Designing a nanobody against a Rickettsia penicillin-binding protein

The target is a penicillin-binding protein family member from Rickettsia, possibly a single domain of it.

Target sequence: MINWYHQKPKITHPLKNSIYSIKNSDNIILNAIGDNKTNNIFWFVNNELIAVAKPNEAVKWKAKIGEFVIRAINDSGQSDSVKIYIKY

Starting nanobody, numbered sequentially like the target: QVQLVETGGGLVQAGGSLRLSCAASGRTSSITVMAWFRQAPGTEREFVALIIRYGFANYADSVKGRFVISRDNDKNMAYLQMNSLKSEDTAIYYCGAFEYGSFRQVFPAEEYDYWGQGTQVTVSS

Computed backbone of the complex, before any changes:
């Protein structure tokens, strides 16, 4: 019998290195998969906590022009991150 | 049910320091985020700082580099060390918390389930 380890988060949106136009989007959707039973996802943008959600629960983040690291961290400290670019 | 009690407020000269404490009691194991907000007369309650149970912290731009939030999970305490105080820091400071299981944005005050009674901080020039 294997140990029941919690699945570490995997960001499904946004995709790494995605480029967004501020003219086309007011918000960027954030989503990650993981183990719903015991974990929250703490959502960070450039090391700032912006929201807490369950795995597979979409989060809206208001877009800003620039380069951003989106990070998802679970209650066990496991994480995933992607970098995105937002321009005109 | 969670109860929060703030202590440590008072009168201090500009440039001085204060340390606020927030004691949590009740079902504290459900608390995901503990935060400090403040409210000056005629304004809405504004975000100051937050800390998650694993130690990561965020700060409002207006207090970065001057305030430090910390947490003692064993004692169910959160602390706000306020340094280099300015007259614009004068406000009632509230400890807030919310628990696991719901989507929450962390900056709006309305997202928080539990609040203390507040503690007055007055910074004289």
């Amino acid at each position: 019998m294997i140990n029941w380890y919690h699945q570490k988060p995997k960001i499904t949106h946004p995709l790494k290195n995605s480029i967004y136009s501020i003219k086309n989007s007011d918000n960027i959707i954030l989503n990650a998969i993981g183990d719903n039973k015991t974990n929250n996802i703490f959502w960070f943008v450039n090391n700032e906590l912006i929201a807490v959600a369950k795995p597979n629960e979409a989060v809206k983040w208001k877009a800003k022009i620039g380069e951003f690291v989106i990070r998802a961290i679970n209650d066990s400290g496991q994480s995933d991150s992607v970098k995105i670019y937002i321009k005109y | 049910q969670v109860q929060l009690v703030e202590t440590g407020g008072g009168l201090v000269q500009a440039g001085g320091s204060l340390r606020l404490s927030c004691a949590a009691s009740g079902r504290t194991s459900s608390i995901t985020v503990m935060a400090w907000f403040r409210q000056a007369p005629g304004t809405e309650r504004e975000f100051v700082a937050l800390i998650i149970r694993y130690g990561f912290a965020n700060y409002a731009d207006s207090v970065k580099g001057r305030f430090v939030i910390s947490r003692d999970n064993d004692k169910n305490m959160a602390y706000l060390q306020m340094n280099s105080l300015k007259s614009e820091d004068t406000a009632i400071y509230y400890c807030g918390a919310f628990e696991y299981g719901s989507f929450r944005q962390v900056f709006p005050a309305e997202e928080y389930d539990y609040w203390g009674q507040g503690t007055q901080v007055t910074v004289s020039s």

All structures and outcomes here are computed, not measured, with each edit judged by its effect on a predicted interface.

The first step makes two edits to the nanobody, F56H in CDR2 and S102F in CDR3, and is predicted to be deleterious. In the starting design, F56 rests against target F44 and N47, while S102 only grazes target V52. The variant cannot be placed on the target with confidence, so there are no new contacts to compare and neither edit can be singled out. The starting design remains the baseline.

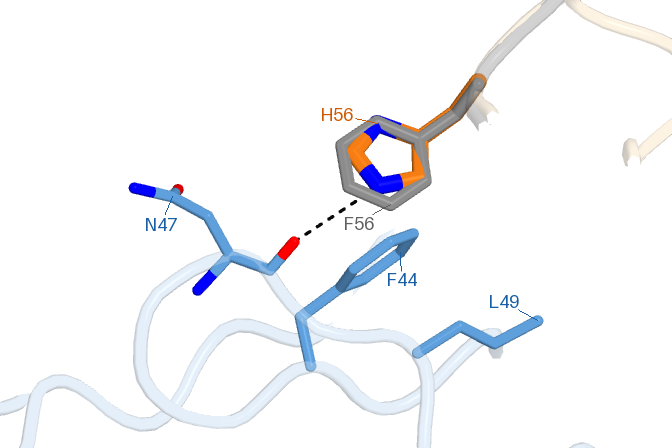
F56H near target F44, N47 and L49, with the old side chain in gray, the new one in orange and target residues in blue. These views use one predicted model apiece and draw its polar contacts as dashes; some don't hold up in repeat predictions, and the text doesn't count them.

Next comes Q105E in CDR3, which is predicted to be neutral. Glutamine and glutamate both just brush target I50 and A51, so the new charge has no evident partner. Elsewhere, nanobody Y54 and F103 gain contacts, while F56 loses target N47 and V106 loses its backbone hydrogen bond to target I50. The edit is not kept.

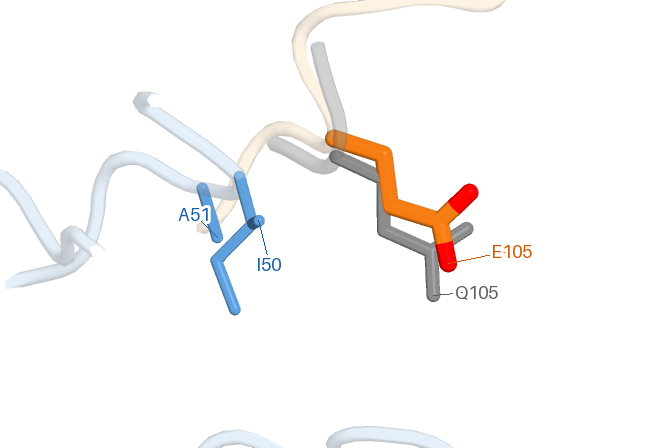
Q105E beside target I50 and A51.

With N58Q in CDR2, the modelled interface improves. Both amides lie against target E48 and L49 and hydrogen-bond to the L49 backbone. Glutamine is one methylene longer and may make that bond more comfortably, though its unchanged partners do not establish this. Nearby, nanobody F56 loses target N47, while in CDR3 F103 gains target A51 and a backbone hydrogen bond to E57. Q58 joins the baseline.

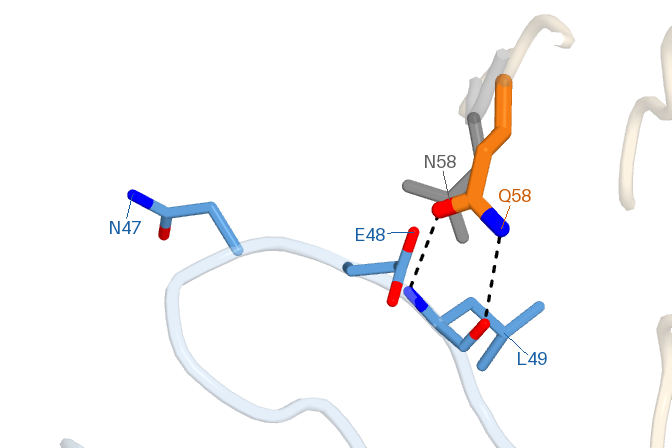
N58Q with target N47, E48 and L49.

Step four pairs Y54F in CDR2 with F103M in CDR3 and comes out ahead in the prediction. Without its hydroxyl, residue 54 loses a hydrogen bond to the backbone of target D75 and now hardly meets that residue. M103 gives up target A51 but keeps A53, E57 and V59, along with the backbone hydrogen bond to E57. Flexible methionine may suit this surface better than a rigid ring, but the contacts show only losses and do not explain the gain. Both edits are carried forward.

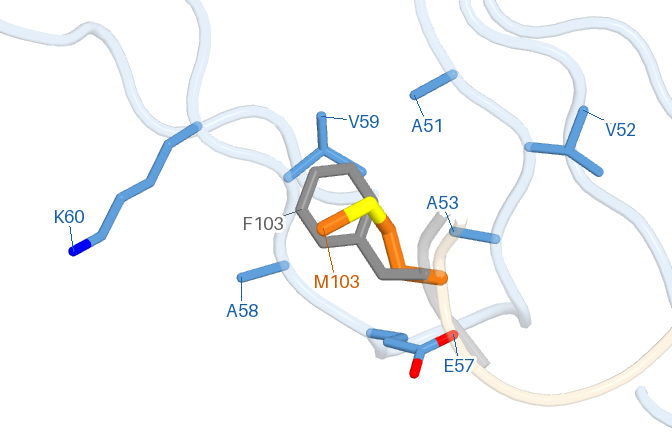
F103M among target A51, A53, E57 and V59.

Combining T32V in CDR1 with Y100D in CDR3 is expected to enhance affinity. Valine covers target F42 and V52 as threonine did, with a methyl in place of the hydroxyl facing these nonpolar partners. At position 100, a ring lying against target N40 gives way to a carboxylate that forms a salt bridge with target K54. Both changes make chemical sense, and this step cannot divide the credit. The baseline takes both.

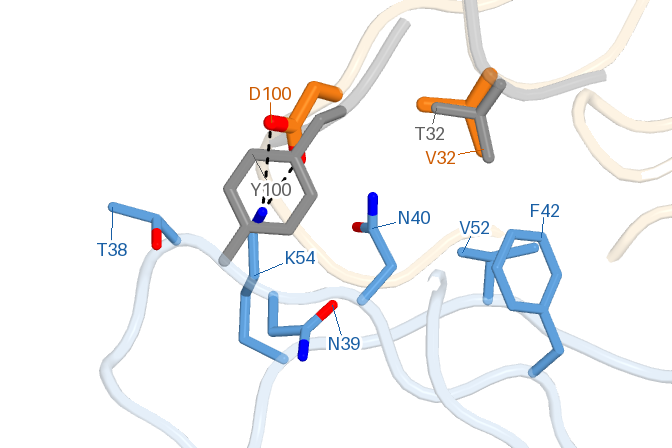
Y100D and T32V with target N40, F42, V52 and K54.

R53S in CDR2 together with F107E in CDR3 leaves the modelled interface about as good as before. Neither arginine nor serine at 53 holds a steady contact here. F107 lay against target E48, and its replacement puts a negative charge beside that acid, while nanobody L50 loses its packing on target L49. One might expect a penalty, but the like charges may be eased by solvent, or the edits may offset each other. The baseline is unchanged.

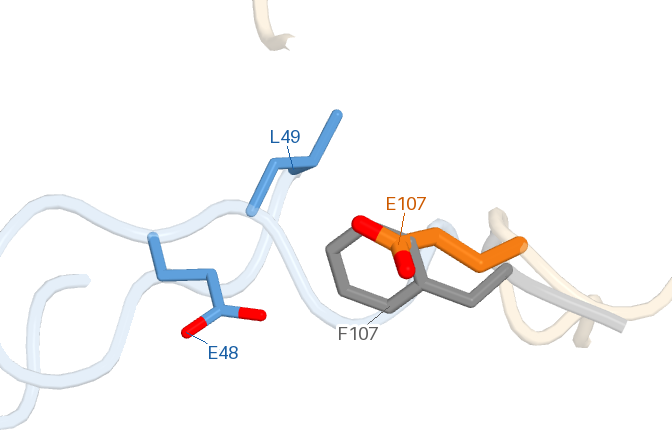
F107E next to target E48 and L49.

Step seven introduces V32I, F56L and S102N, and the modelled interface deteriorates sharply. I32 keeps target F42 and V52, and N102 is as loosely engaged with target V52 and E57 as serine was. The visible loss is at 56, where phenylalanine spanned target F44 and L49 but leucine reaches only F44. A flat ring may be needed to cover both, although three simultaneous edits leave the cause uncertain. All are discarded.

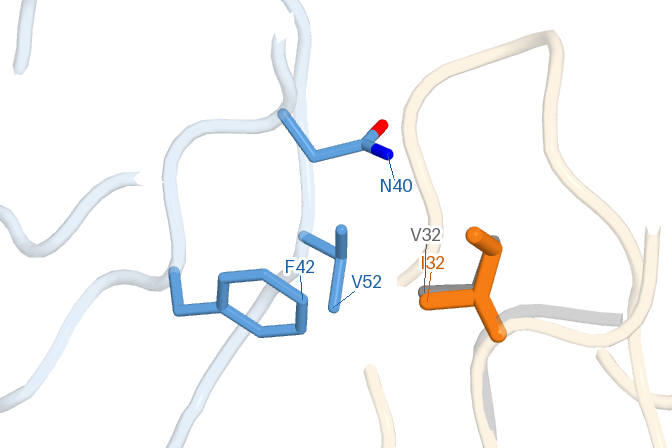
V32I with target N40, F42 and V52.

Three CDR3 edits, F98I, Q105E and F107E, are together predicted to be beneficial. I98 loses the contact that phenylalanine made with target V52. E105 still skims target I50 and A51 but no longer V59 and K60, and E107 again sits near the like charge of target E48. Nanobody V32 and L50 also lose packing. These contacts do not account for the gain, and since Q105E and F107E each appeared in a neutral step on an earlier baseline, F98I is a candidate but is not isolated. All three enter the baseline.

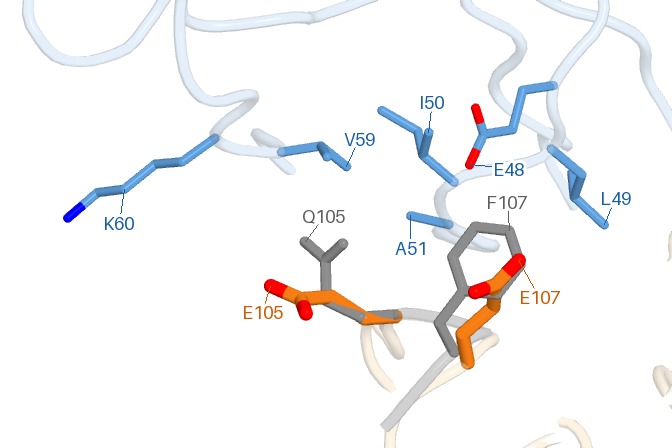
Q105E and F107E with target E48, I50, A51, V59 and K60.

V32F, made alone, is expected to hurt badly. Valine sits lightly against target N40, F42 and V52, whereas phenylalanine settles on N40 only. The ring is probably too bulky for the space by F42 and V52, so a light contact need not mean there is room to fill. V32 stays.

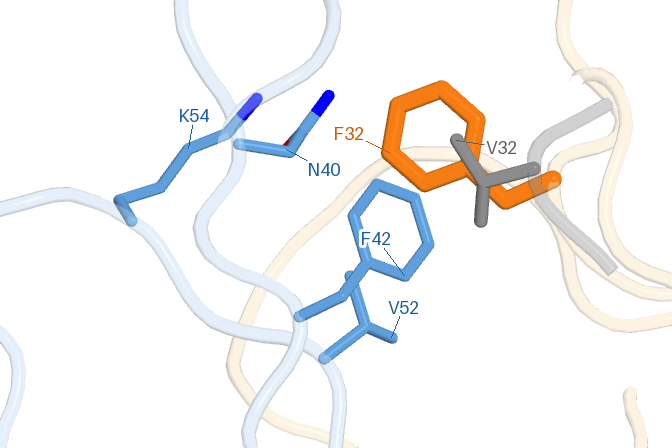
V32F among target N40, F42, V52 and K54.

The single edit E105Y is expected to help. Where glutamate only grazed target I50 and A51, tyrosine lies on A51 and V59 and hydrogen-bonds to the backbone of K60. The likely reason is that it offers both a ring to cover small hydrophobic side chains and a polar tip for the backbone beyond them. Y105 becomes part of the baseline.

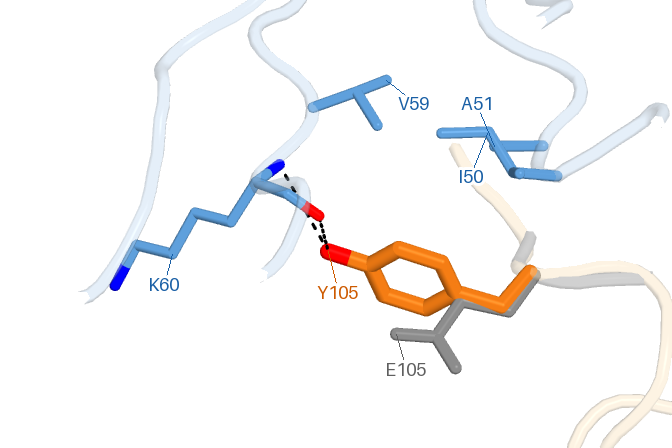
E105Y with target I50, A51, V59 and K60.

Step eleven, D100Y with V106L, comes out behind in the prediction. D100 had a hydrogen bond to target N40 and the salt bridge to K54, and tyrosine replaces these with packing against N39, N40 and K54. L106 keeps the backbone hydrogen bond to target I50, but its side chain shifts from L49, I50 and A51 to L49, A51 and V52. Nanobody Y105 also gains packing on target K60. Losing the polar pairing at 100 is a plausible cause, consistent with step five, though leucine may contribute. Neither edit is kept.

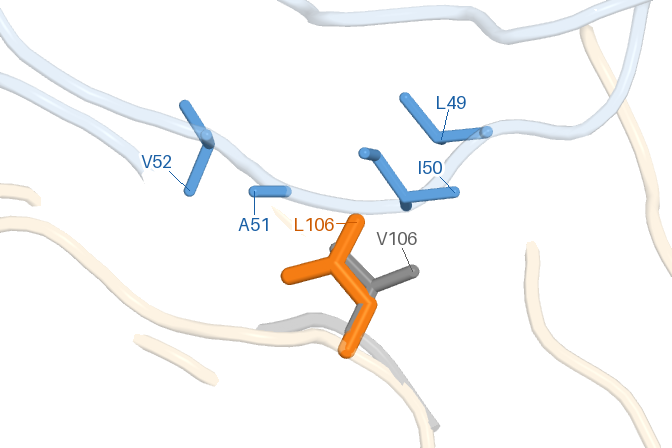
V106L along target L49, I50, A51 and V52.

The combination of V32I, F56H and Y105W makes no appreciable difference to the prediction. I32 rests on target V52, and H56 spans target F44 and L49 as phenylalanine does. W105 spreads over target I50, A51, V59 and K60 but lacks tyrosine's hydrogen bond, perhaps trading it for broader coverage. V32I and F56H can thus be tolerated in this setting, which shifts suspicion for steps one and seven toward their other edits. The baseline holds.

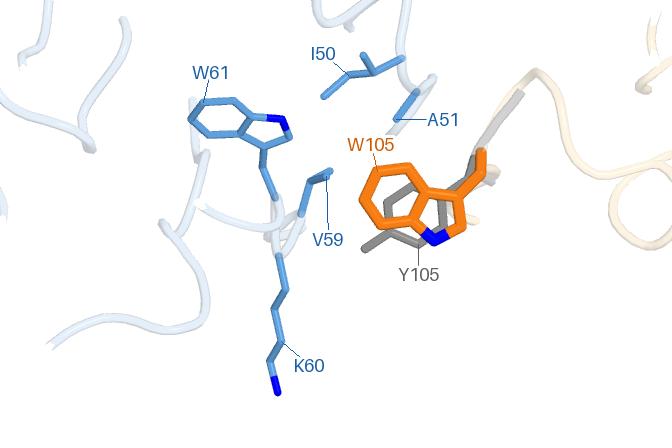
Y105W over target I50, A51, V59 and K60.

L50V in CDR2 and D100S are, as a pair, predicted to be neutral. Either residue at 50 makes only glancing contact with target L49. Serine at 100 loses the salt bridge but hydrogen-bonds to both target N40 and K54, suggesting that a small polar group can serve here without a charge. The edits are not adopted.

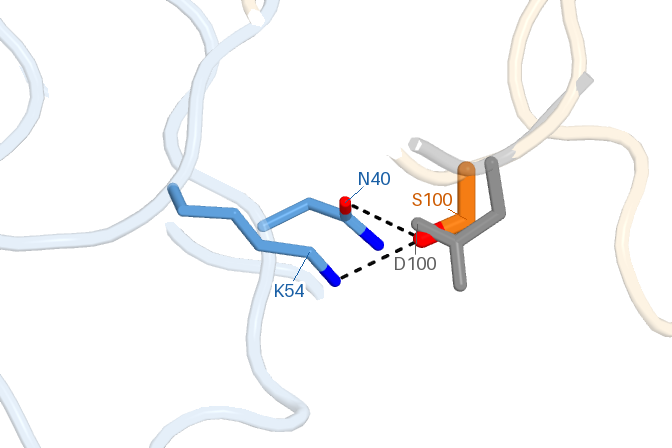
D100S with target N40 and K54.

Step fourteen makes S102F, M103F and Y105E, which together are expected to reduce affinity. F102 leans on target E57, which serine only brushed. F103 trades target A53 for A51, keeping E57, V59 and the backbone hydrogen bond. E105 gives up tyrosine's packing and its bond to target K60. That reverses the gain of step ten and could explain the result alone, so little can be concluded about the two phenylalanines. The baseline stands.

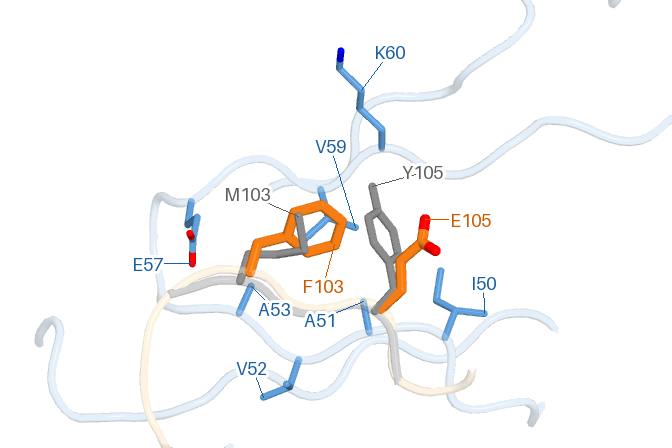
M103F and Y105E with target I50, A51, A53, E57, V59 and K60.

With F56Y and D100N, the prediction comes out level. Y56 keeps target F44 and L49 and adds a hydrogen bond to the backbone of N47. N100 retains a hydrogen bond to target K54 but loses the salt bridge and the bond to N40. A small gain may cancel a small loss, or both edits may matter little. Neither is carried forward.

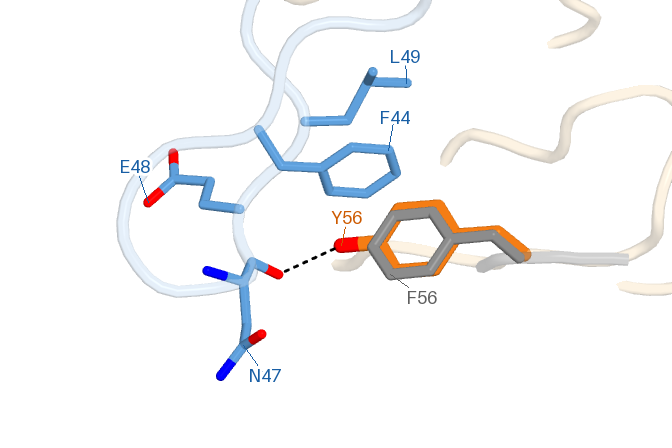
F56Y with target F44, N47 and L49.

F54S is predicted to be neutral. In the baseline the ring of F54 lies against target D75, while serine makes no steady contact. That packing appears to contribute little, as might be expected of a nonpolar ring against an acidic loop residue. F54 is retained.

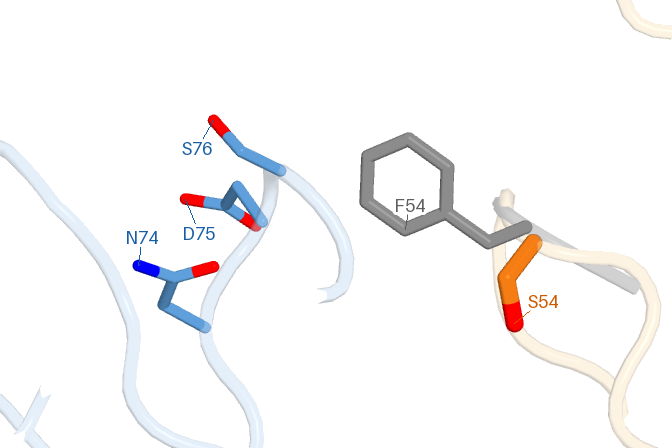
F54S near target N74, D75 and S76.

The best design is therefore the baseline reached at step ten, carrying T32V, Y54F, N58Q, F98I, Y100D, F103M, Q105Y and F107E. It is predicted to be far better than the start, with a confidently modelled interface.

Final nanobody: QVQLVETGGGLVQAGGSLRLSCAASGRTSSIVVMAWFRQAPGTEREFVALIIRFGFAQYADSVKGRFVISRDNDKNMAYLQMNSLKSEDTAIYYCGAIEDGSMRYVEPAEEYDYWGQGTQVTVSS

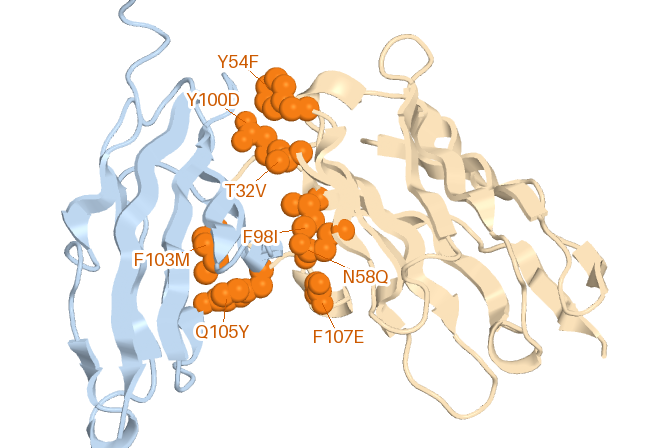
The final complex, with the target in pale blue, the nanobody in pale orange and side chains that differ from the start as orange spheres.

The predictions favor a binder that lies along the target strand running from E48 to A53 and hydrogen-bonds to its backbone. Nanobody R104 and V106 pair with target V52 and I50 through their own backbones, and Q58, preferred over asparagine, bonds to target L49. Around this core, they favor an aromatic residue at 105 over target A51 and V59, with tyrosine also reaching the K60 backbone. Methionine at 103 covers target A53, E57 and V59, though its benefit was never isolated.

At 56 the predictions favor a ring that spans target F44 and L49, whether phenylalanine, tyrosine or histidine, while nanobody I52 covers target F42. Position 100 suits a small polar side chain facing target N40 and K54, with serine and asparagine appearing comparable to aspartate. Position 32 suits a compact residue such as valine. The contacts of nanobody R53 and F54 with target D75 seem dispensable, and E107 is tolerated near target E48.

The clearest things to avoid, by these predictions, are phenylalanine at 32 and glutamate in place of tyrosine at 105. Tyrosine at 100, leucine at 56 or 106, and larger residues at 102 also call for caution, although each fared poorly only in the company of other edits.